The target is a MarR family transcriptional regulator, or perhaps one domain of it; proteins of this family typically bind DNA and control gene expression. The sequence modelled is: MKARPEFRDRAEVDVTVLDALVGRPDDGMTVLELRAHVDADIDDIEDALSNLKADGLIDVNDEGGTLRIYPADRVVPDPTEQPETERSVIDSIRDRLGL

The site combines three kinds of surface. One helical stretch is strongly acidic, with D43, D44, E46 and D47. Beside it lies a greasy patch built from L49, V60, L67 and I69, with S50 at its edge. Around these sit K53, A54 and D55 on one side and the loop D62 to G65 on the other.

The binder is a nanobody, a single antibody domain that reaches its target mainly through three loops, CDR1 to CDR3. Its starting sequence is: QVQLVESGGGLVQAGGSLRLSCAASGRTSSLAAMGWFRQAPGKEREIVGAIRLSNGATYYADSVRGRVTISRDYAQNTVYLQMNSLKPEDTAVYYCAAAWFPFGRGGYDENAYDYWGQGTQVTVSS

Here is the predicted structure of the unmutated complex.
Amino acid sequence: MKARPEFRDRAEVDVTVLDALVGRPDDGMTVLELRAHVDADIDDIEDALSNLKADGLIDVNDEGGTLRIYPADRVVPDPTEQPETERSVIDSIRDRLGL
Amino acid sequence: QVQLVESGGGLVQAGGSLRLSCAASGRTSSLAAMGWFRQAPGKEREIVGAIRLSNGATYYADSVRGRVTISRDYAQNTVYLQMNSLKPEDTAVYYCAAAWFPFGRGGYDENAYDYWGQGTQVTVSS
Repeated sequence: MKARPEFRDRAEVDVTVLDALVGRPDDGMTVLELRAHVDADIDDIEDALSNLKADGLIDVNDEGGTLRIYPADRVVPDPTEQPETERSVIDSIRDRLGL
Repeated sequence: QVQLVESGGGLVQAGGSLRLSCAASGRTSSLAAMGWFRQAPGKEREIVGAIRLSNGATYYADSVRGRVTISRDYAQNTVYLQMNSLKPEDTAVYYCAAAWFPFGRGGYDENAYDYWGQGTQVTVSS
């Protein structure tokens, strides 16, 4: 699954990082997991995360000293592309977690 | 959780110097950058400069370039803003900020910063 088209006009590494996050929007990813999924060195990945954060396209949760990065809701494909039941469950879980 | 506490603000005459400090405490191991912002009365908050904690690389806004230096004391988790040749237009509340990720384009944007201090007033009299 890829980020919505309006968020793809940016550096290739930024888009690749964003697409990795959109692929598991409820679980999020650590920087180490992103390094395993994105073919770029760590400095480029961290620069991409800074760019995406500044643009409001990711959220970061610092739980127990580990950063977990999530895509912002607006970058994830339209909910009409997902089954109604699955979408409803995902929304409920996110609300309870305060993400 | 990271807490940032600024100190060193005050009243200084034009042409003078002032050194601001920002002490970071809490879970600071995840921080990659720290920066200084300022907000003058009636103006938007703007970057003064920032430092990448891994290698000490610095950035300074054009409005202060050549007059400020950012440095750090690694042992005490403290970042400093040395300001020289101060002008009345430097009067502002100065904020320390810290970010999980190092510089990219977002390193200059306040939205890239994850923790903020309470601010310290700097007043430069003519």

Numbering runs sequentially along each chain, so it doesn't follow antibody numbering schemes. In the starting model, CDR3 does most of the work. F101 lies against L49, S50, V60 and I69, W100 covers V60 and L67, and D114 pairs with K53. R52 in CDR2 forms a salt bridge with D47, and R27 in CDR1 rests on G64.

None of these effects has been tested at the bench; structures and outcomes alike are computed. Each trial is compared with the parent, the best design so far.

### Trial 1: F101Y/F103Y/G104D

All three mutations fall in CDR3. F101 fills the greasy patch of L49, S50, V60 and I69. F103 only grazes D47 and S50, and G104 lightly meets D47, S50 and N51.

The model says F101Y/F103Y/G104D weakens the interface with the target, and the parent stays as it is. The variant has no reliably placed interface, so its new contacts can't be read. One plausible factor is charge, since D104 would bring a negative group towards the target's acidic D47.

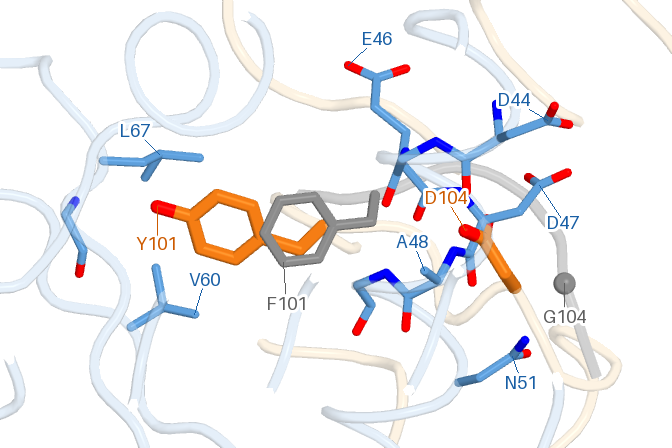
F101Y and G104D, with the old side chains in gray, the new ones in orange and target residues including D47, L49, N51 and V60 in blue; the variant is laid onto the earlier design's pose. In every panel, a dashed line is a polar contact in that particular model; the text goes by what most predictions agree on, which may be fewer bonds.

### Trial 2: S30N/P102G

S30 in CDR1 makes only slight contact with the target's D62. P102 in CDR3 rests on E46, and its backbone hydrogen-bonds to S50.

Against the target, S30N/P102G is predicted to make for a far better binder, and it becomes the new parent. The side chain of N30 now hydrogen-bonds to the backbone of G65 and lies against L67. G102 gives up the contact with E46 but keeps its backbone bond to S50, and the backbone of F103 gains one to D47. The longer, polar side chain of asparagine probably helps at position 30, though the two mutations can't be separated.

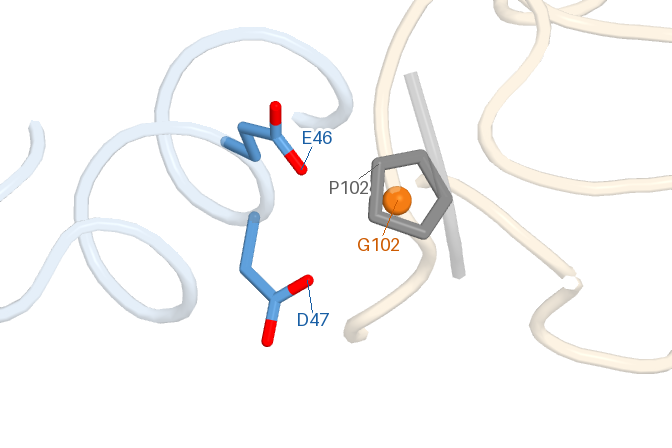
P102G beside target residues E46 and D47.

### Trial 3: N30G/R105W/N111S

N30 holds the G65 backbone and L67. R105 in CDR3 forms a salt bridge with D55 and a backbone hydrogen bond to N51, although it also sits near the like-charged R10 of the target. N111, also in CDR3, lightly touches K53 and A54.

The N30G/R105W/N111S variant is set against the parent, and its predicted binding is found to be inferior. The parent is kept. G30 has no steady contact, while S111 touches what N111 did. W105 keeps the backbone bond and lies against N51, A54 and D55, but it can't form the salt bridge. Losing that positive charge beside D55 may be part of the cost.

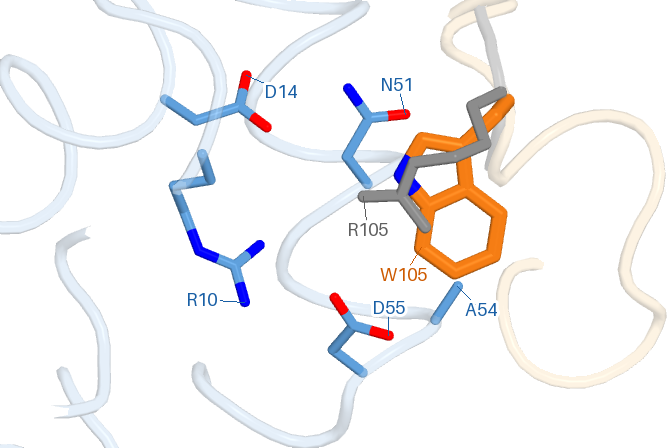
R105W, with target residues R10, D14, N51, A54 and D55.

### Trial 4: F101D/G106N/G107S

This trial returns to F101 and its greasy patch. G106 forms a backbone hydrogen bond to N51, and G107 brushes S50. All three residues are in CDR3.

Against the target, the F101D/G106N/G107S form is predicted to perform far worse than the parent, which remains in place. The model doesn't settle on a dependable arrangement for the new residues. A likely contributor is D101, whose charge suits water better than the company of L49, V60 and I69.

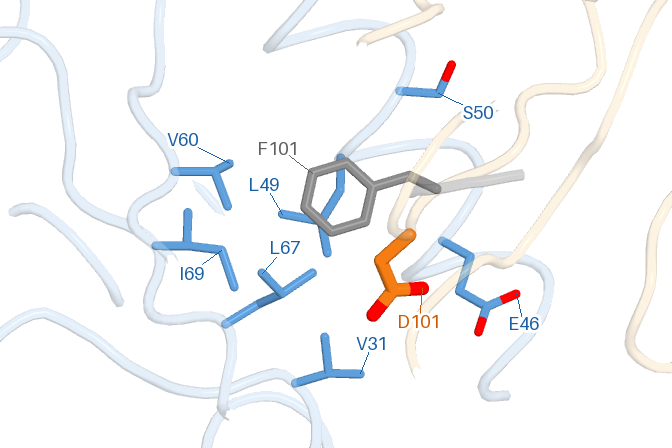
F101D, with target residues including L49, S50, V60 and I69.

### Trial 5: R27Y/N30P/F103P

Two mutations are in CDR1. R27 forms a salt bridge with D62 and rests on G64 and G65, and N30 holds G65 and L67. In CDR3, the backbone of F103 hydrogen-bonds to D47.

The model says R27Y/N30P/F103P leaves the interface with the target about as strong as before, so the parent is retained. Y27 has no steady contact, P30 only grazes G65, and P103 lightly touches D47 and S50. The backbone bond from G106 to N51 also goes. In exchange, the neighbouring S29 hydrogen-bonds to D62 and lies against G65 and L67, which may offset part of the loss.

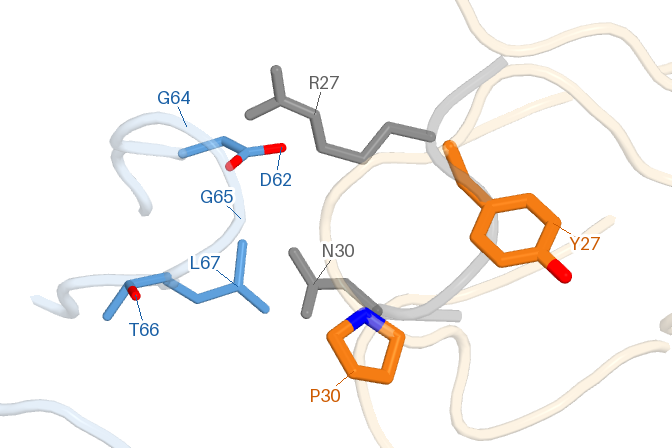
R27Y and N30P, with target residues D62, G64, G65, T66 and L67.

### Trial 6: N30D/F103Y

N30 again supplies the side-chain bond to the G65 backbone and the contact with L67. F103 contributes its backbone bond to D47.

Against the target, N30D/F103Y is predicted to make for a worse binder, and the parent stands. D30 still lies against L67 but loses the bond to G65. Y103 lightly touches D47 and S50 without the backbone bond, while N111 gains a backbone bond to K53. A negative charge at position 30 may suit this region poorly, since the target's acidic D62 is close by.

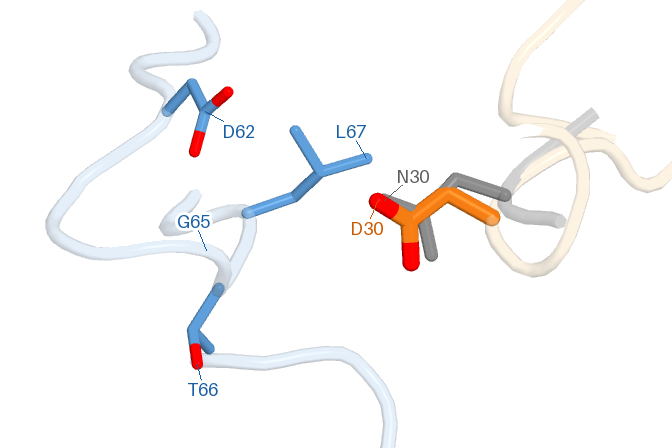
N30D, with target residues D62, G65, T66 and L67.

### Trial 7: G102P/R105P/D109S

All three positions are in CDR3. G102 makes the backbone bond to S50, R105 pairs with D55 and bonds to N51 through its backbone, and D109 rests on A54.

The G102P/R105P/D109S variant is set against the parent, and its predicted binding is found to be far inferior. The parent doesn't change. P102 regains contact with E46 but loses the bond to S50. P105 and S109 barely reach N51 and A54. F101 also loses I69, and F103 loses its bond to D47. Removing the positive charge of R105, and with it the D55 salt bridge, probably contributes.

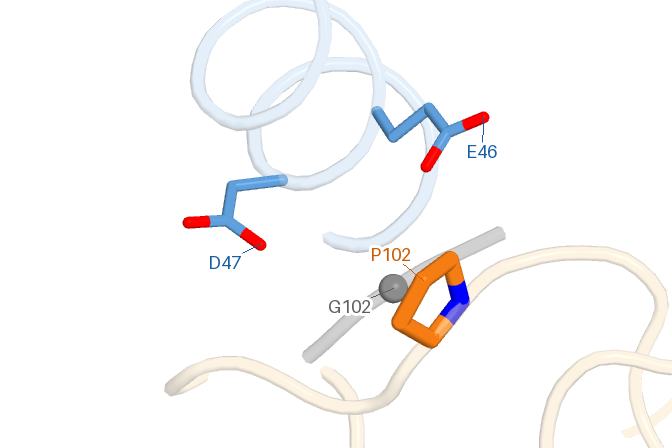
G102P beside target residues E46 and D47.

### Trial 8: N55D/W100F/G104L

N55 in CDR2 has no steady contact with the target. In CDR3, W100 covers V60 and L67, and G104 lightly touches D47 and N51.

Against the target, the N55D/W100F/G104L form is predicted to perform better than the parent, and it takes the parent's place. F100 keeps V60 and L67 and adds D62. L104 lies against D43, D44 and D47, and its backbone bonds to D47. R27 now bonds to the D62 backbone, and G102 switches its backbone bond from S50 to E46. There are losses too: the R52 salt bridge and the F103 backbone bond, both to D47. The likeliest gain is the side chain at 104, where glycine has none. D55 still touches nothing, so the contacts assign it no role.

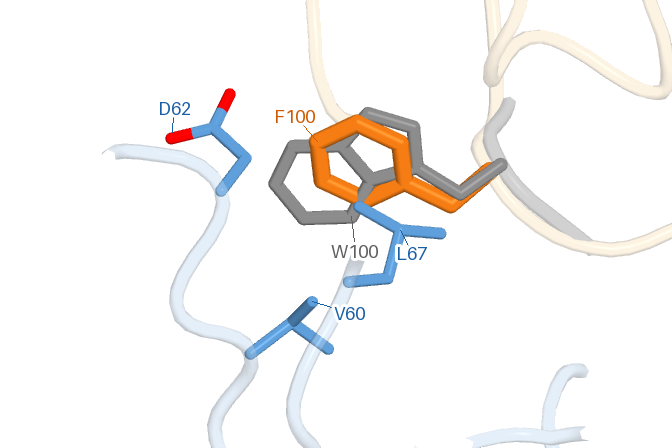
W100F, with target residues V60, D62 and L67.

### Trial 9: F101S/F103R

F101 still occupies the patch of L49, S50, V60 and I69, while F103 now only skims D47.

The model says F101S/F103R greatly weakens the interface with the target, and the parent holds. Neither new residue can be placed with confidence. Serine is small and polar, so it probably can't replace a phenylalanine ring among greasy neighbours. Whatever R103 might offer the acidic D47, it isn't enough to rescue the pair.

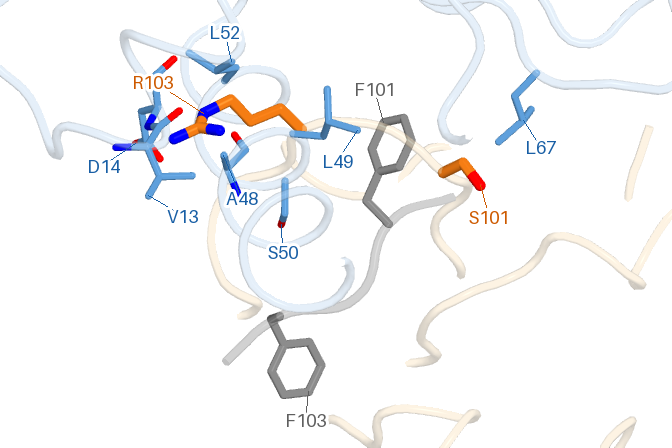
F101S and F103R, with target residues including L49, S50 and L67; the variant is laid onto the earlier design's pose.

### Trial 10: N30R/F101V

N30 holds the G65 backbone and L67, and F101 fills the greasy patch.

Against the target, N30R/F101V is predicted to make for a far worse binder, leaving the parent in place. R30 reproduces both contacts of N30 and adds G65 packing. New salt bridges appear from R27 to D62 and from R105 to D47. V101, however, reaches only L49, and G102 loses its backbone bond to E46. Valine is smaller than phenylalanine, which fits the lost contacts with S50, V60 and I69. The added salt bridges don't make up the predicted deficit.

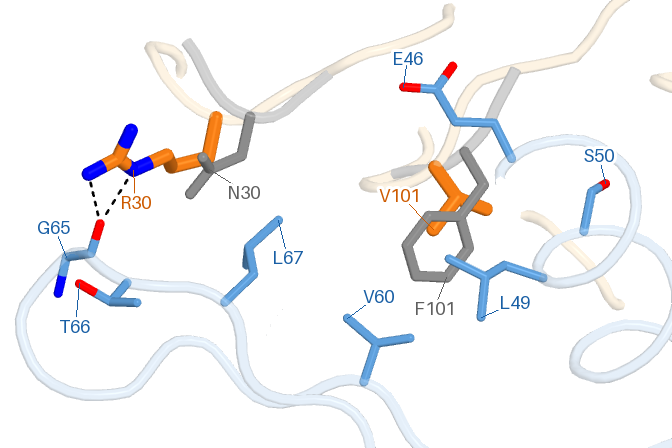
N30R and F101V, with target residues including L49, V60, G65 and L67.

### Trial 11: R52K/L104V

R52 in CDR2 now only grazes D43. L104 lies against D43, D44 and D47 and bonds to D47 through its backbone.

The R52K/L104V variant is set against the parent, and its predicted binding is found to be far inferior. The parent carries on. K52 keeps the same light touch on D43. V104 meets only D47 and loses the backbone bond, and G102 loses its bond to E46. Valine's shorter side chain probably explains some of the lost contact, though not necessarily the whole drop.

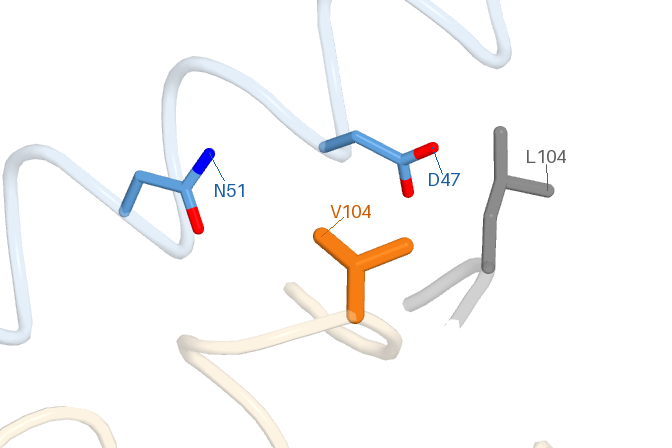
L104V beside target residues D47 and N51, with the old binder laid onto the new pose.

### Trial 12: G102R/L104V

G102 offers its backbone bond to E46, and L104 its contacts with D43, D44 and D47.

Against the target, the G102R/L104V form is predicted to perform far worse than the parent, which is unchanged. R102 looks well employed: it forms a salt bridge with D47, lies against D43 and hydrogen-bonds to the D43 backbone. V104 again reaches only D47. R27 and Y115 both lose hydrogen bonds to D62. The contacts don't fully explain so large a fall, but they show that new charge pairing alone doesn't secure a better prediction.

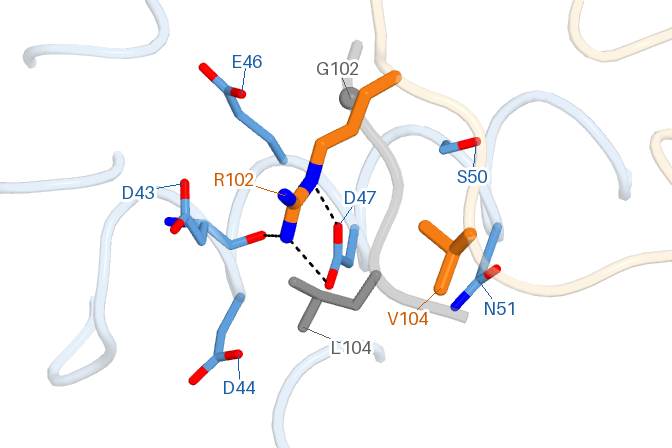
G102R and L104V, with target residues including D43, E46, D47 and N51.

### Trial 13: F100V/G102E/L104K

F100 covers V60, D62 and L67, G102 bonds to E46 through its backbone, and L104 spans D43, D44 and D47.

The model says F100V/G102E/L104K greatly weakens the interface with the target, so the parent persists. No trustworthy contacts emerge for the three new residues. E102 probably does harm by setting a negative charge near the target's own E46, but its share can't be isolated.

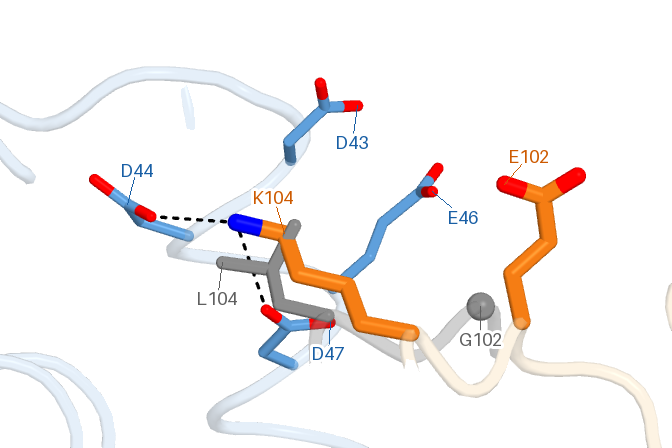
G102E and L104K, with target residues D43, D44, E46 and D47.

### Trial 14: G102P/L104G

These mutations restore the starting residues at both positions, replacing the E46 backbone bond of G102 and the acidic-helix contacts of L104.

Against the target, G102P/L104G is predicted to make for a worse binder, and the parent is kept. P102 rests on E46 without the backbone bond. G104 only skims D47, S50 and N51, and Y115 loses its hydrogen bond to D62. Much of the lost contact probably reflects glycine's lack of a side chain.

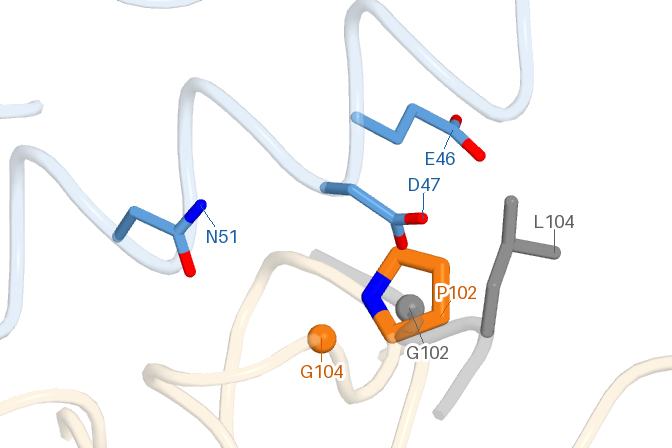
G102P and L104G, with target residues E46, D47 and N51; the old binder is laid onto the new pose.

### Trial 15: L104F/N111L/A112V

L104 has its usual place on D43, D44 and D47. N111 and A112, further along CDR3, both rest on A54.

The L104F/N111L/A112V variant is set against the parent, and its predicted binding is found to be far inferior. The parent remains. F104 keeps D43, D47 and the backbone bond but loses D44. L111 stays on A54, V112 adds S50, and R105 gains a salt bridge with D47. Most contacts survive, so they don't explain the size of the drop.

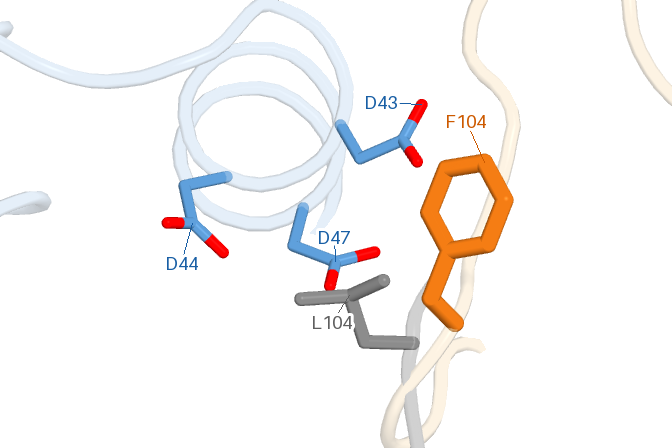
L104F, with target residues D43, D44 and D47.

### Trial 16: F101Y/L104G/D114S

F101 fills the greasy patch, L104 covers the acidic helix, and D114, late in CDR3, forms a salt bridge with K53.

Against the target, the F101Y/L104G/D114S form is predicted to perform far worse than the parent, which stays. The new residues have no dependable placement. Serine carries no charge to pair with K53, a probable cost that can't be separated from the other two changes.

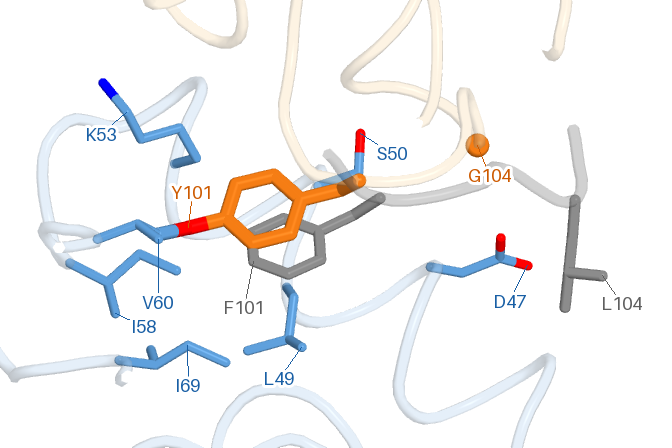
F101Y and L104G, with target residues including D47, L49, V60 and I69.

### Trial 17: N111S/A112G

N111 and A112 sit side by side on A54, and both become smaller residues.

The model says N111S/A112G greatly weakens the interface with the target, and the parent is retained. The modelled interface is too uncertain to read, so no contact explains why two such modest changes cost so much.

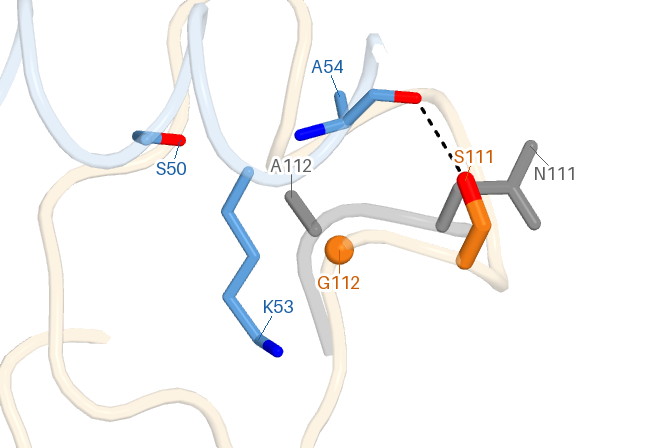
N111S and A112G, with target residues S50, K53 and A54.

### Trial 18: N30V/F100G/G102D

N30 holds G65 and L67, F100 covers V60, D62 and L67, and the G102 backbone bonds to E46.

Against the target, N30V/F100G/G102D is predicted to make for a far worse binder, and the parent is untouched. None of the new side chains finds a confident position. F100G removes an entire aromatic ring from a partly greasy surface, which probably accounts for some of the loss.

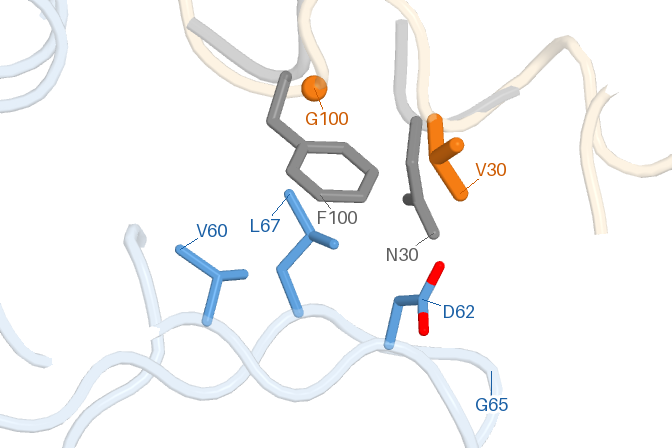
N30V and F100G, with target residues V60, D62, G65 and L67; the variant is laid onto the earlier design's pose.

### Trial 19: F100Y/F101H/L104I

The three mutations strike F100 on V60, D62 and L67, F101 on the greasy patch, and L104 on D43, D44 and D47.

The F100Y/F101H/L104I variant is set against the parent, and its predicted binding is found to be far inferior. The parent keeps its place. Again, the new contacts can't be assigned. Histidine is more polar than phenylalanine and probably suits the surroundings of L49, V60 and I69 less well.

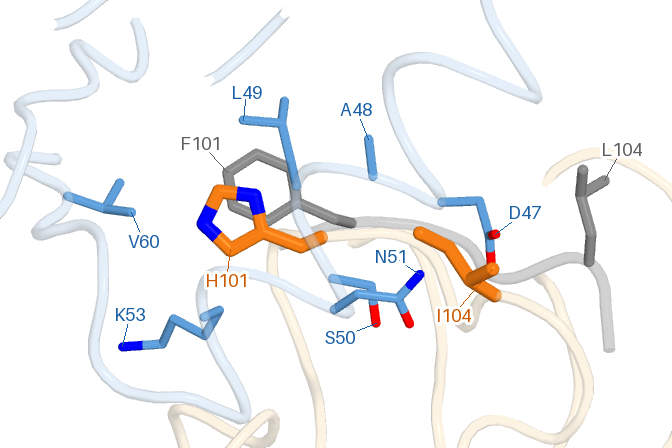
F101H and L104I, with target residues including D47, L49, S50 and V60; the variant is laid onto the earlier design's pose.

### The final design

The best design is the one that emerges from trial 8. It carries S30N, N55D, W100F, P102G and G104L, and it is predicted to bind far better than the start, with moderate confidence in its modelled interface. Its sequence is: QVQLVESGGGLVQAGGSLRLSCAASGRTSNLAAMGWFRQAPGKEREIVGAIRLSDGATYYADSVRGRVTISRDYAQNTVYLQMNSLKPEDTAVYYCAAAFFGFLRGGYDENAYDYWGQGTQVTVSS

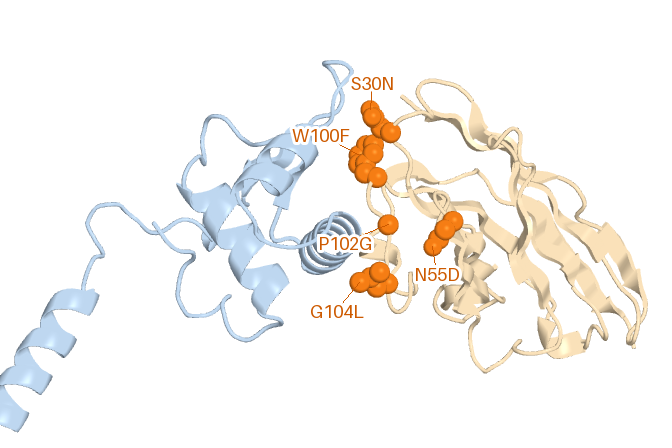
The whole final complex, with the target in pale blue, the binder in pale orange and the side chains that differ from the start as orange spheres.

### What this target wants from a binder

The predictions favor a large aromatic side chain at the greasy patch. F101 serves L49, V60 and I69, and every trial that replaces it, whether with Y, D, S, V or H, falls behind. Next to it, F100 covers V60, D62 and L67. It arrives in a winning combination, and the trials that change it to V, G or Y all lose.

Along the acidic helix, the favored pair is G102, which bonds through its backbone, and L104, which supplies greasy bulk. Proline, arginine, glutamate and aspartate at 102 appear only in losing variants, as do V, K, G, F and I in place of L104. Added negative charge is best avoided here, yet added positive charge is no guarantee of improvement.

At the edges, N30 suits the G65 backbone and L67, D114 pairs with K53, and N111 and A112 rest on A54. Replacing R105 with an uncharged residue coincides with a loss both times. The CDR1 contacts look more forgiving, since R27 and N30 change together in the one variant that holds level.

These lessons carry a caveat: every trial combines mutations, so no single residue's contribution is isolated. What the predictions favor overall is keeping the aromatic core and the glycine–leucine pair, and treating even small substitutions around them with caution.